Designing an antibody against a Tenacibaculum ABM domain-containing protein

The target is an ABM domain-containing protein from Tenacibaculum, possibly a single domain of it.

Target sequence: MKKVIIVHLEIKQESRESFMKETFSITSKSKEEIGCLEYNVLENCYSENKFMIYEVYENNKAFDDHKESEHYKKYISFVMPILAKEPVIEIY

Its site spans a helical stretch from Phe63 to Met80, a loop carrying Glu86 and Pro87, and strand residues including Ile89, Glu90 and Ile91.

The binder is an antibody Fv, starting from: VH: QVQLVQSGAEVKKPGSSVKVSCKASGGTFRRYVISWVRQAPGQGLEWMGGIIPRDGTANYAQKFQGRVTITADESTSTAYMELSSLRSEDTAVYYCARHNLYGPSFQFWGQGTLVTVSS VL: DIVMTQSPDSLAVSLGERATINCKSSQSYLSELFMQPALAWYQQKPGQPPKLLIYWASNRASGVPDRFSGSGSGTDFTLTISSLQAEDVAVYYCQQDNDGIITFGQGTKVEIK

The two are predicted to dock like this:
């Protein structure tokens, strides 16, 4: 059964440039994962620095594999300090 | 903004039950966890349990298992906590608080509801 | 069950001095999603609900002054107030989320010496 992940992030203004760079990197690497069907980064057109990451994985194992990847671990360590608010994750 | 408004203070006799409401506004009710935390006079914070309104899944602290029931009504954006078989030790302020499904932090709290249990 | 133990139970600190509160968990928990300790700190003043200060052990909540900082990992965590102000007189609580089970420390009362 497919896994859909929705991540809501609010980024500190001073960190926007580095966020865009590192988020492009994890997007590219995540799309190369065999079980990653979608990985899209969206910005709220009415609120600068409010982002949504839309992810779809083939099954639970594919999502588990993503969480174990080096690009996931690197990204989480990078993004947590630059958030303006606690991230919100929805899993379906 | 997100706001949690609780029902008013109650005075109860031992052995009875109390049901406290928590109405959420200013956000998407079904996506978060509503937890109940109580505080007896002069004491610390004590988590009782929480509910995910989206699917009605409730989780309880072991101490309250069997005495507490937590429910949610999405149509009114209201969570409820019912505590049965009340004792004098249950005299406390009861808070509802909201946190993200996969996050640990209670950023939004209700104003608290004083429940006094006395004969 | 997880036990969260704070030390000290109470602390008197002169204005402008550093206050340090420790929190020890009987069991560590690292969020698989965030790779961070699911650990928060709260401030509570009389007659008020708790106020979130720190989330994920070291992230300052919105609107919280720079003098508040959190650190630690595993089972040992610290809240530091770098320069105590009069408005910082309160009871402070640590809290852990262990896979949906929430536990608070017993609280630490901070007063002006």
């Amino acid at each position: 059964m497919k896994k859909v992940i929705i991540v809501h992030l609010e980024i500190k203004q001073e960190s926007r440039e580095s966020f865009m760079k590192e988020t492009f990197s994890i997007t590219s690497k995540s799309k190369e994962e065999i079980g990653c069907l979608e990985y899209n980064v969206l910005e709220n057109c009415y609120s600068e620095n409010k982002f949504m990451i839309y992810e779809v994985y083939e099954n639970n194992k594919a999502f588990d594999d993503h969480k174990e990847s080096e690009h996931y671990k690197k990204y989480i360590s990078f993004v947590m300090p630059i958030l303006a608010k606690e991230p919100v994750i929805e899993i379906y | 903004q997100v706001q949690l408004v609780q029902s008013g203070a109650e005075v109860k006799k031992p052995g009875s039950s109390v049901k406290v409401s928590c109405k959420a506004s200013g956000g998407t009710f079904r996506r978060y966890v509503i937890s109940w935390v109580r505080q007896a006079p002069g004491q610390g914070l004590e988590w009782m349990g929480g509910i995910i309104p989206r699917d009605g899944t409730a989780n309880y602290a072991q101490k309250f298992q069997g005495r507490v029931t937590i429910t949610a009504d999405e149509s009114t954006s209201t969570a409820y906590m019912e505590l049965s078989s009340l004792r004098s030790e249950d005299t406390a302020v009861y808070y509802c608080a909201r946190h993200n499904l996969y996050g640990p932090s209670f950023q939004f709290w209700g104003q608290g509801t004083l429940v006094t249990v006395s004969s | 069950d997880i036990v969260m133990t704070q030390s000290p139970d109470s602390l008197a600190v002169s204005l402008g001095e550093r206050a340090t509160i420790n929190c020890k968990s009987s069991q560590s928990y690292l969020s698989e999603l965030f790779m961070q300790p699911a650990l928060a700190w709260y401030q509570q003043k009389p007659g008020q609900p708790p106020k979130l200060l720190i989330y994920w052990a070291s992230n300052r909540a919105s609107g919280v002054p720079d003098r508040f900082s959190g650190s630690g990992s595993g089972t040992d965590f610290t809240l530091t107030i770098s320069s105590l102000q009069a408005e910082d007189v309160a009871v402070y609580y640590c809290q852990q989320d262990n896979d949906g089970i929430i536990t608070f420390g017993q609280g630490t009362k901070v007063e002006i010496k």

Numbering is sequential along each chain shown. All structures and binding outcomes here are computed predictions, and none comes from an assay.

1. Give a verdict on heavy-chain N100P with light-chain E32D and Q36R: tighter, looser or the same predicted binding? Prediction: About the same. Heavy-chain Pro100 rests against target Glu86 but gives up the asparagine's hydrogen bonds to Glu86 and the Pro87 backbone. Light-chain Asp32 keeps the salt bridge to target Lys67, and light-chain Arg36 still lies against target Met80. The starting design remains the current lead.

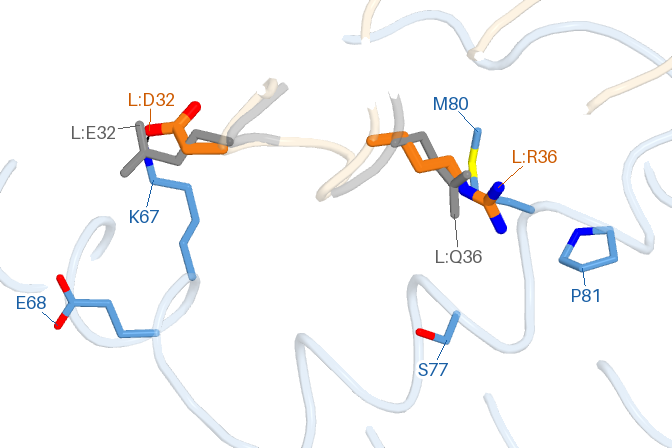
Light-chain E32D and Q36R, with old side chains gray, new ones orange, and target residues, including Lys67 and Met80, blue. The close-ups each come from a single predicted structure, whose polar contacts are dashed; some don't hold up in repeat predictions, and the text doesn't count them.

2. Is the variant with heavy-chain P104A and light-chain M35K and Q36R predicted to be the better binder? Prediction: Yes, better. Light-chain Met35 touches only target Ile76, whereas lysine adds a salt bridge to Glu68, a hydrogen bond to the Lys67 backbone and packing against Tyr72. Heavy-chain Ala104 gains a backbone hydrogen bond to target Glu86, while light-chain Arg36 keeps the contact with target Met80. The new polar contacts plausibly help, though no substitution is isolated. This variant becomes the current lead.

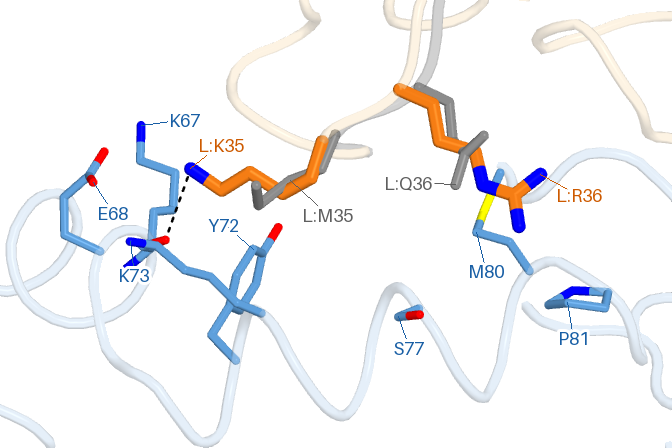
Light-chain M35K and Q36R with target Lys67, Glu68, Tyr72 and Met80.

3. How do heavy-chain R54I and light-chain K35G and Y55F affect the computed favourability of binding? Prediction: It goes down sharply, and no reliable bound structure emerges. Glycine removes the light-chain lysine that reaches target Glu68, and phenylalanine lacks the hydroxyl with which light-chain Tyr55 can bond to the target's Glu86 backbone. Either loss could matter, while heavy-chain Arg54 has little contact to lose.

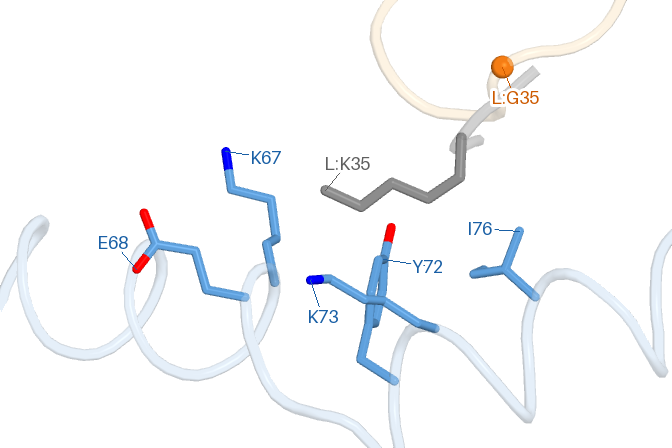
Light-chain K35G with target Lys67, Glu68, Tyr72 and Ile76.

4. What is your verdict on heavy-chain N100K: tighter, looser or the same? Prediction: Much looser, with no dependable placement of the antibody. In the current lead, heavy-chain Asn100 hydrogen-bonds to target Glu86. Lysine offers a complementary charge, but its longer side chain probably does not fit.

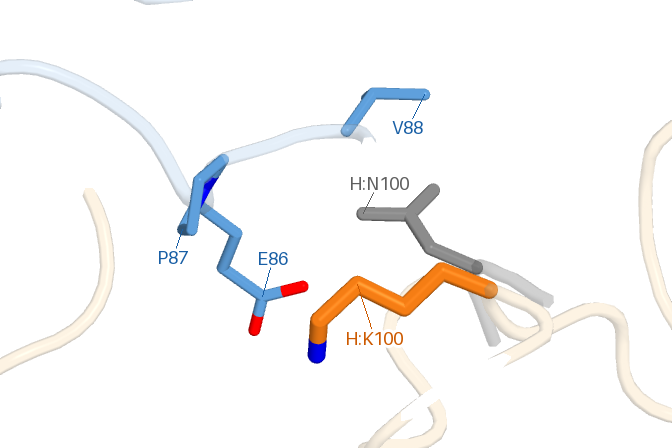
Heavy-chain N100K with target Glu86, Pro87 and Val88.

5. Is the light-chain E32M, L33H and F34W variant predicted to bind better? Prediction: No, far worse, and its position on the target is uncertain. In the current lead, light-chain Glu32 pairs with target Lys67, while light-chain Leu33 and Phe34 cover a hydrophobic patch around target Ile89. Lost charge, added polarity and extra bulk are all possible causes.

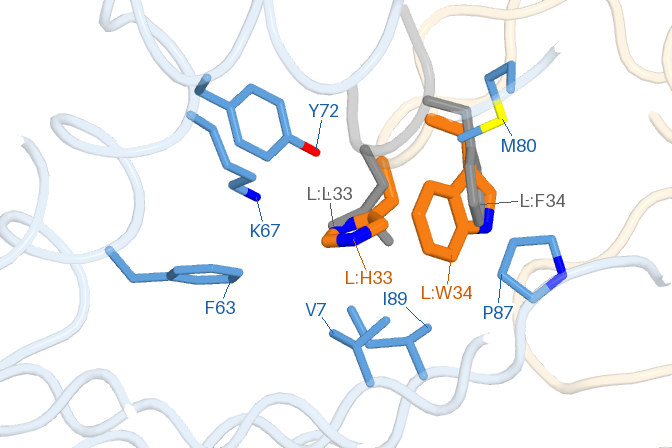
Light-chain L33H and F34W with target Phe63, Tyr72, Met80 and Ile89.

6. What happens to the computed favourability of binding with heavy-chain R31N and G103S and light-chain R36L? Prediction: It falls steeply. Heavy-chain Asn31 still touches target Glu90 but loses the arginine's salt bridge to it and hydrogen bond to His8. The other two positions keep similar contacts, although light-chain Lys35 loses its hold on the target's Lys67 backbone and Tyr72. The cost may be shared between both chains.

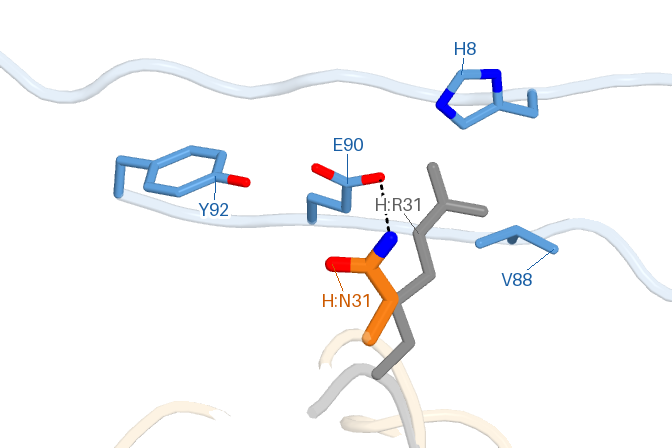
Heavy-chain R31N with target His8, Val88, Glu90 and Tyr92.

7. Does heavy-chain Y102A make modelled binding tighter, looser or the same? Prediction: Much looser, with no trustworthy complex. The tyrosine lies against target Ile89 and Ile91, and alanine is presumably too small to cover this hydrophobic strand surface.

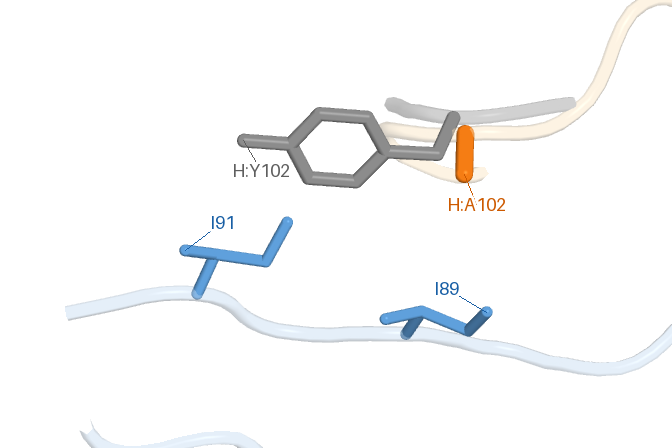
Heavy-chain Y102A with target Ile89 and Ile91.

8. Is the heavy-chain T28I and L101T variant predicted to be the better binder? Prediction: Yes, better. Neither position touches the target consistently before or after, and light-chain Trp56 even loses its hydrogen bond and packing with target Glu86. The contacts do not explain the gain. Both substitutions join the current lead.

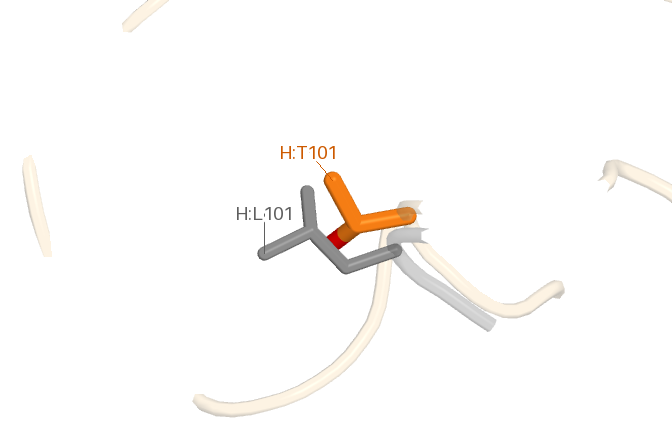
Heavy-chain L101T, with no target residue close enough to draw.

9. How is the computed favourability of binding affected by light-chain L33T, F34W and R36H? Prediction: It drops a long way. Light-chain Thr33 keeps target Ile89 but loses Phe63, Ile91 and the backbone bond to Tyr72. Light-chain Trp34 picks up a bond to that tyrosine and touches more of the target, and light-chain His36 stays on target Met80. However, light-chain Glu32 loses its salt bridge to target Lys67. The larger ring apparently cannot offset these losses.

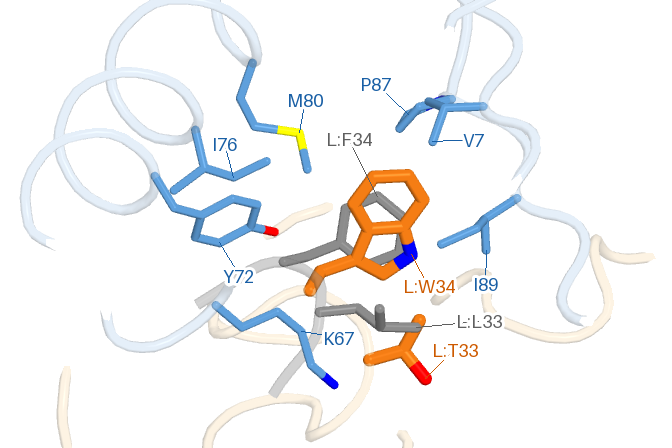
Light-chain L33T and F34W with target Tyr72, Ile76, Met80 and Ile89.

10. Give a verdict on heavy-chain R31Y and R54L with light-chain F34I: tighter, looser or the same? Prediction: Much looser, with no clear binding arrangement. In the current lead, the two arginines only graze target Glu90 and Tyr92, whereas light-chain Phe34 sits against target Met80, Pro87 and Ile89. Losing that ring is a plausible cause, though so is removing two positive charges.

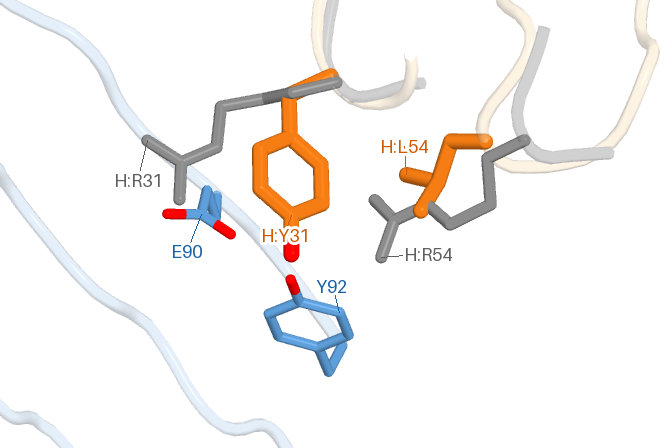
Heavy-chain R31Y and R54L, laid onto the earlier design's pose, with target Glu90 and Tyr92.

11. Is the light-chain L33Y and K35I variant expected to bind better? Prediction: No, far worse. Light-chain Tyr33 reaches target Ile5 and Val7 and hydrogen-bonds to Glu55, but leaves Ile91. Light-chain Ile35 merely brushes target Tyr72, without the lysine's bonds to Glu68 and the Lys67 backbone. Those losses may outweigh the new contacts, or the tyrosine may itself fit poorly.

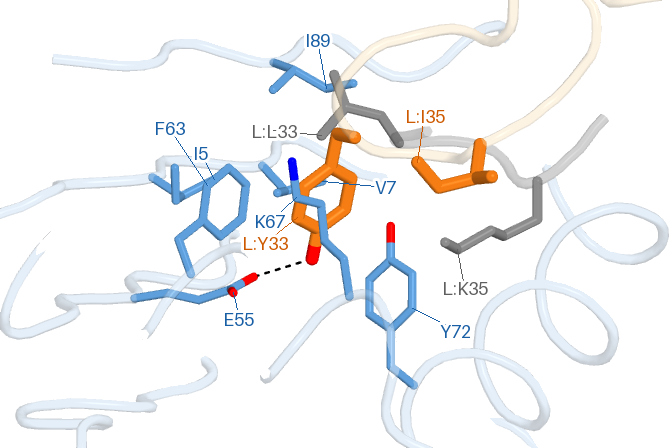
Light-chain L33Y and K35I with target Glu55, Phe63, Lys67 and Tyr72.

12. What does light-chain E32D alone do to the computed favourability of binding? Prediction: It goes up. Aspartate keeps the salt bridge to target Lys67 and also packs against it, while remaining near the target's like-charged Asp64 and Glu68. The shorter side chain probably seats the charge better. In variant 1, the accompanying substitutions or the different background may have masked this benefit. E32D joins the current lead.

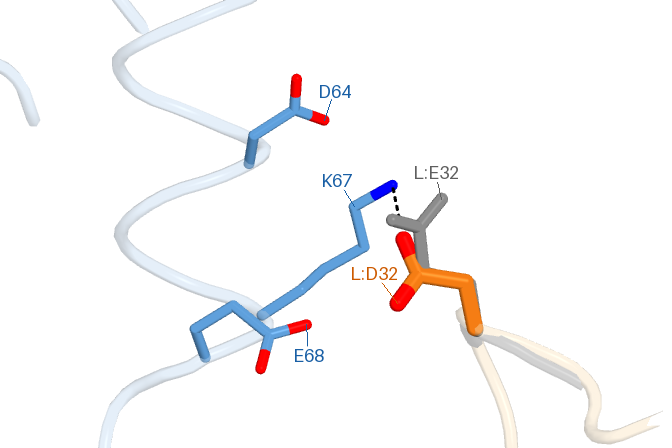
Light-chain E32D with target Asp64, Lys67 and Glu68.

13. Is modelled binding tighter, looser or the same with light-chain W56V? Prediction: Looser. The tryptophan lies against target Met80, which valine hardly reaches, and light-chain Leu33 also loses contact with target Phe63. A broad side chain appears useful here.

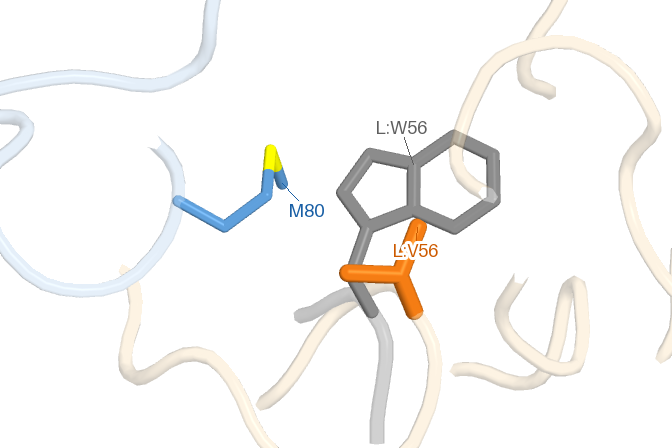
Light-chain W56V with target Met80.

14. Is the light-chain L33A variant predicted to be the better binder? Prediction: No, far worse, and no convincing complex forms. The leucine contacts target Phe63, Ile89 and Ile91 while its backbone bonds to Tyr72. Alanine could still offer that backbone bond, so lost hydrophobic packing is the likely cause.

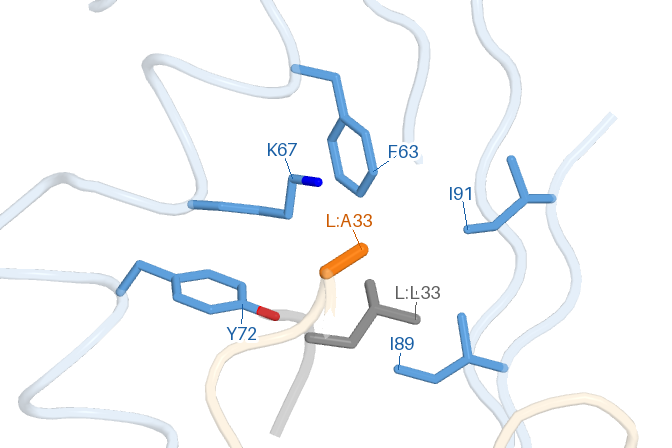
Light-chain L33A, laid onto the earlier design's pose, with target Phe63, Tyr72, Ile89 and Ile91.

15. How do heavy-chain S105N and light-chain D32Q affect the computed favourability of binding? Prediction: It goes down greatly. Heavy-chain Asn105 gains a hydrogen bond and packing with target Glu86, but light-chain Gln32 loses the salt bridge and only skims target Lys67. The missing charge is a reasonable suspect, though neither substitution is tested alone.

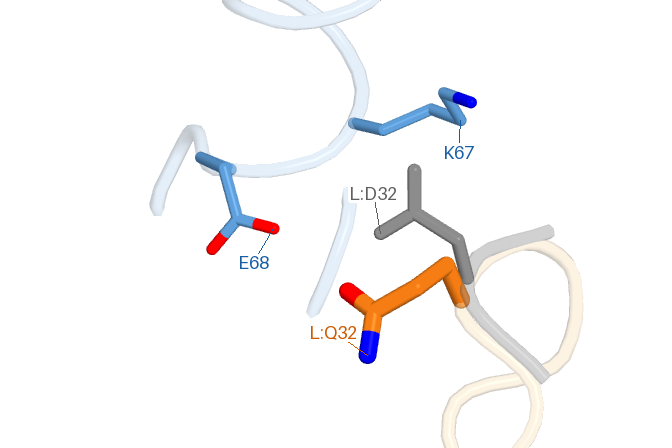
Light-chain D32Q with target Lys67 and Glu68.

The best design overall is variant 12, with a confidently modelled interface and predicted binding far better than at the start. It carries heavy-chain T28I, L101T and P104A and light-chain E32D, M35K and Q36R.

Final sequence: VH: QVQLVQSGAEVKKPGSSVKVSCKASGGIFRRYVISWVRQAPGQGLEWMGGIIPRDGTANYAQKFQGRVTITADESTSTAYMELSSLRSEDTAVYYCARHNTYGASFQFWGQGTLVTVSS VL: DIVMTQSPDSLAVSLGERATINCKSSQSYLSDLFKRPALAWYQQKPGQPPKLLIYWASNRASGVPDRFSGSGSGTDFTLTISSLQAEDVAVYYCQQDNDGIITFGQGTKVEIK

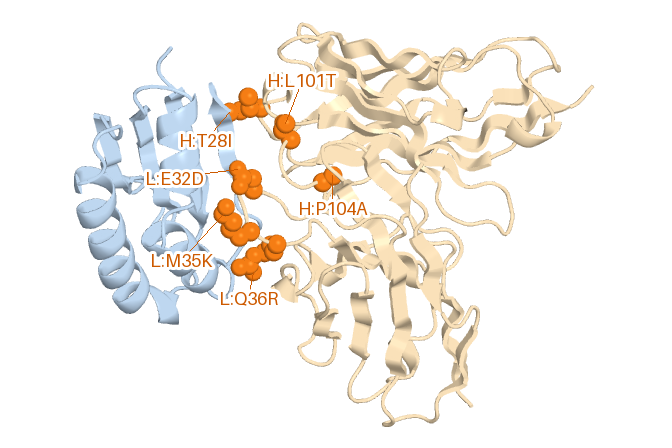
The final complex, with the target pale blue, the binder pale orange and side chains that differ from the start as orange spheres.

The predictions favor a binder that covers this target's hydrophobic patch. Light-chain Leu33 meets target Phe63, Ile89 and Ile91, heavy-chain Tyr102 meets target Ile91, and light-chain Trp56 meets target Met80. Shrinking any one of them weakens predicted binding. Light-chain Phe34 spans target Met80, Pro87 and Ile89 and also seems worth keeping, though it is only changed in combinations.

Around that patch, they favor well-fitted polar partners: a short acid at light-chain position 32 for target Lys67, lysine at light-chain 35 for target Glu68, a compact residue such as asparagine at heavy-chain 100 for target Glu86, and probably arginine at heavy-chain 31 for target Glu90. They argue against lysine at heavy-chain 100, and against combinations that give up salt bridges for larger rings or extra contacts elsewhere.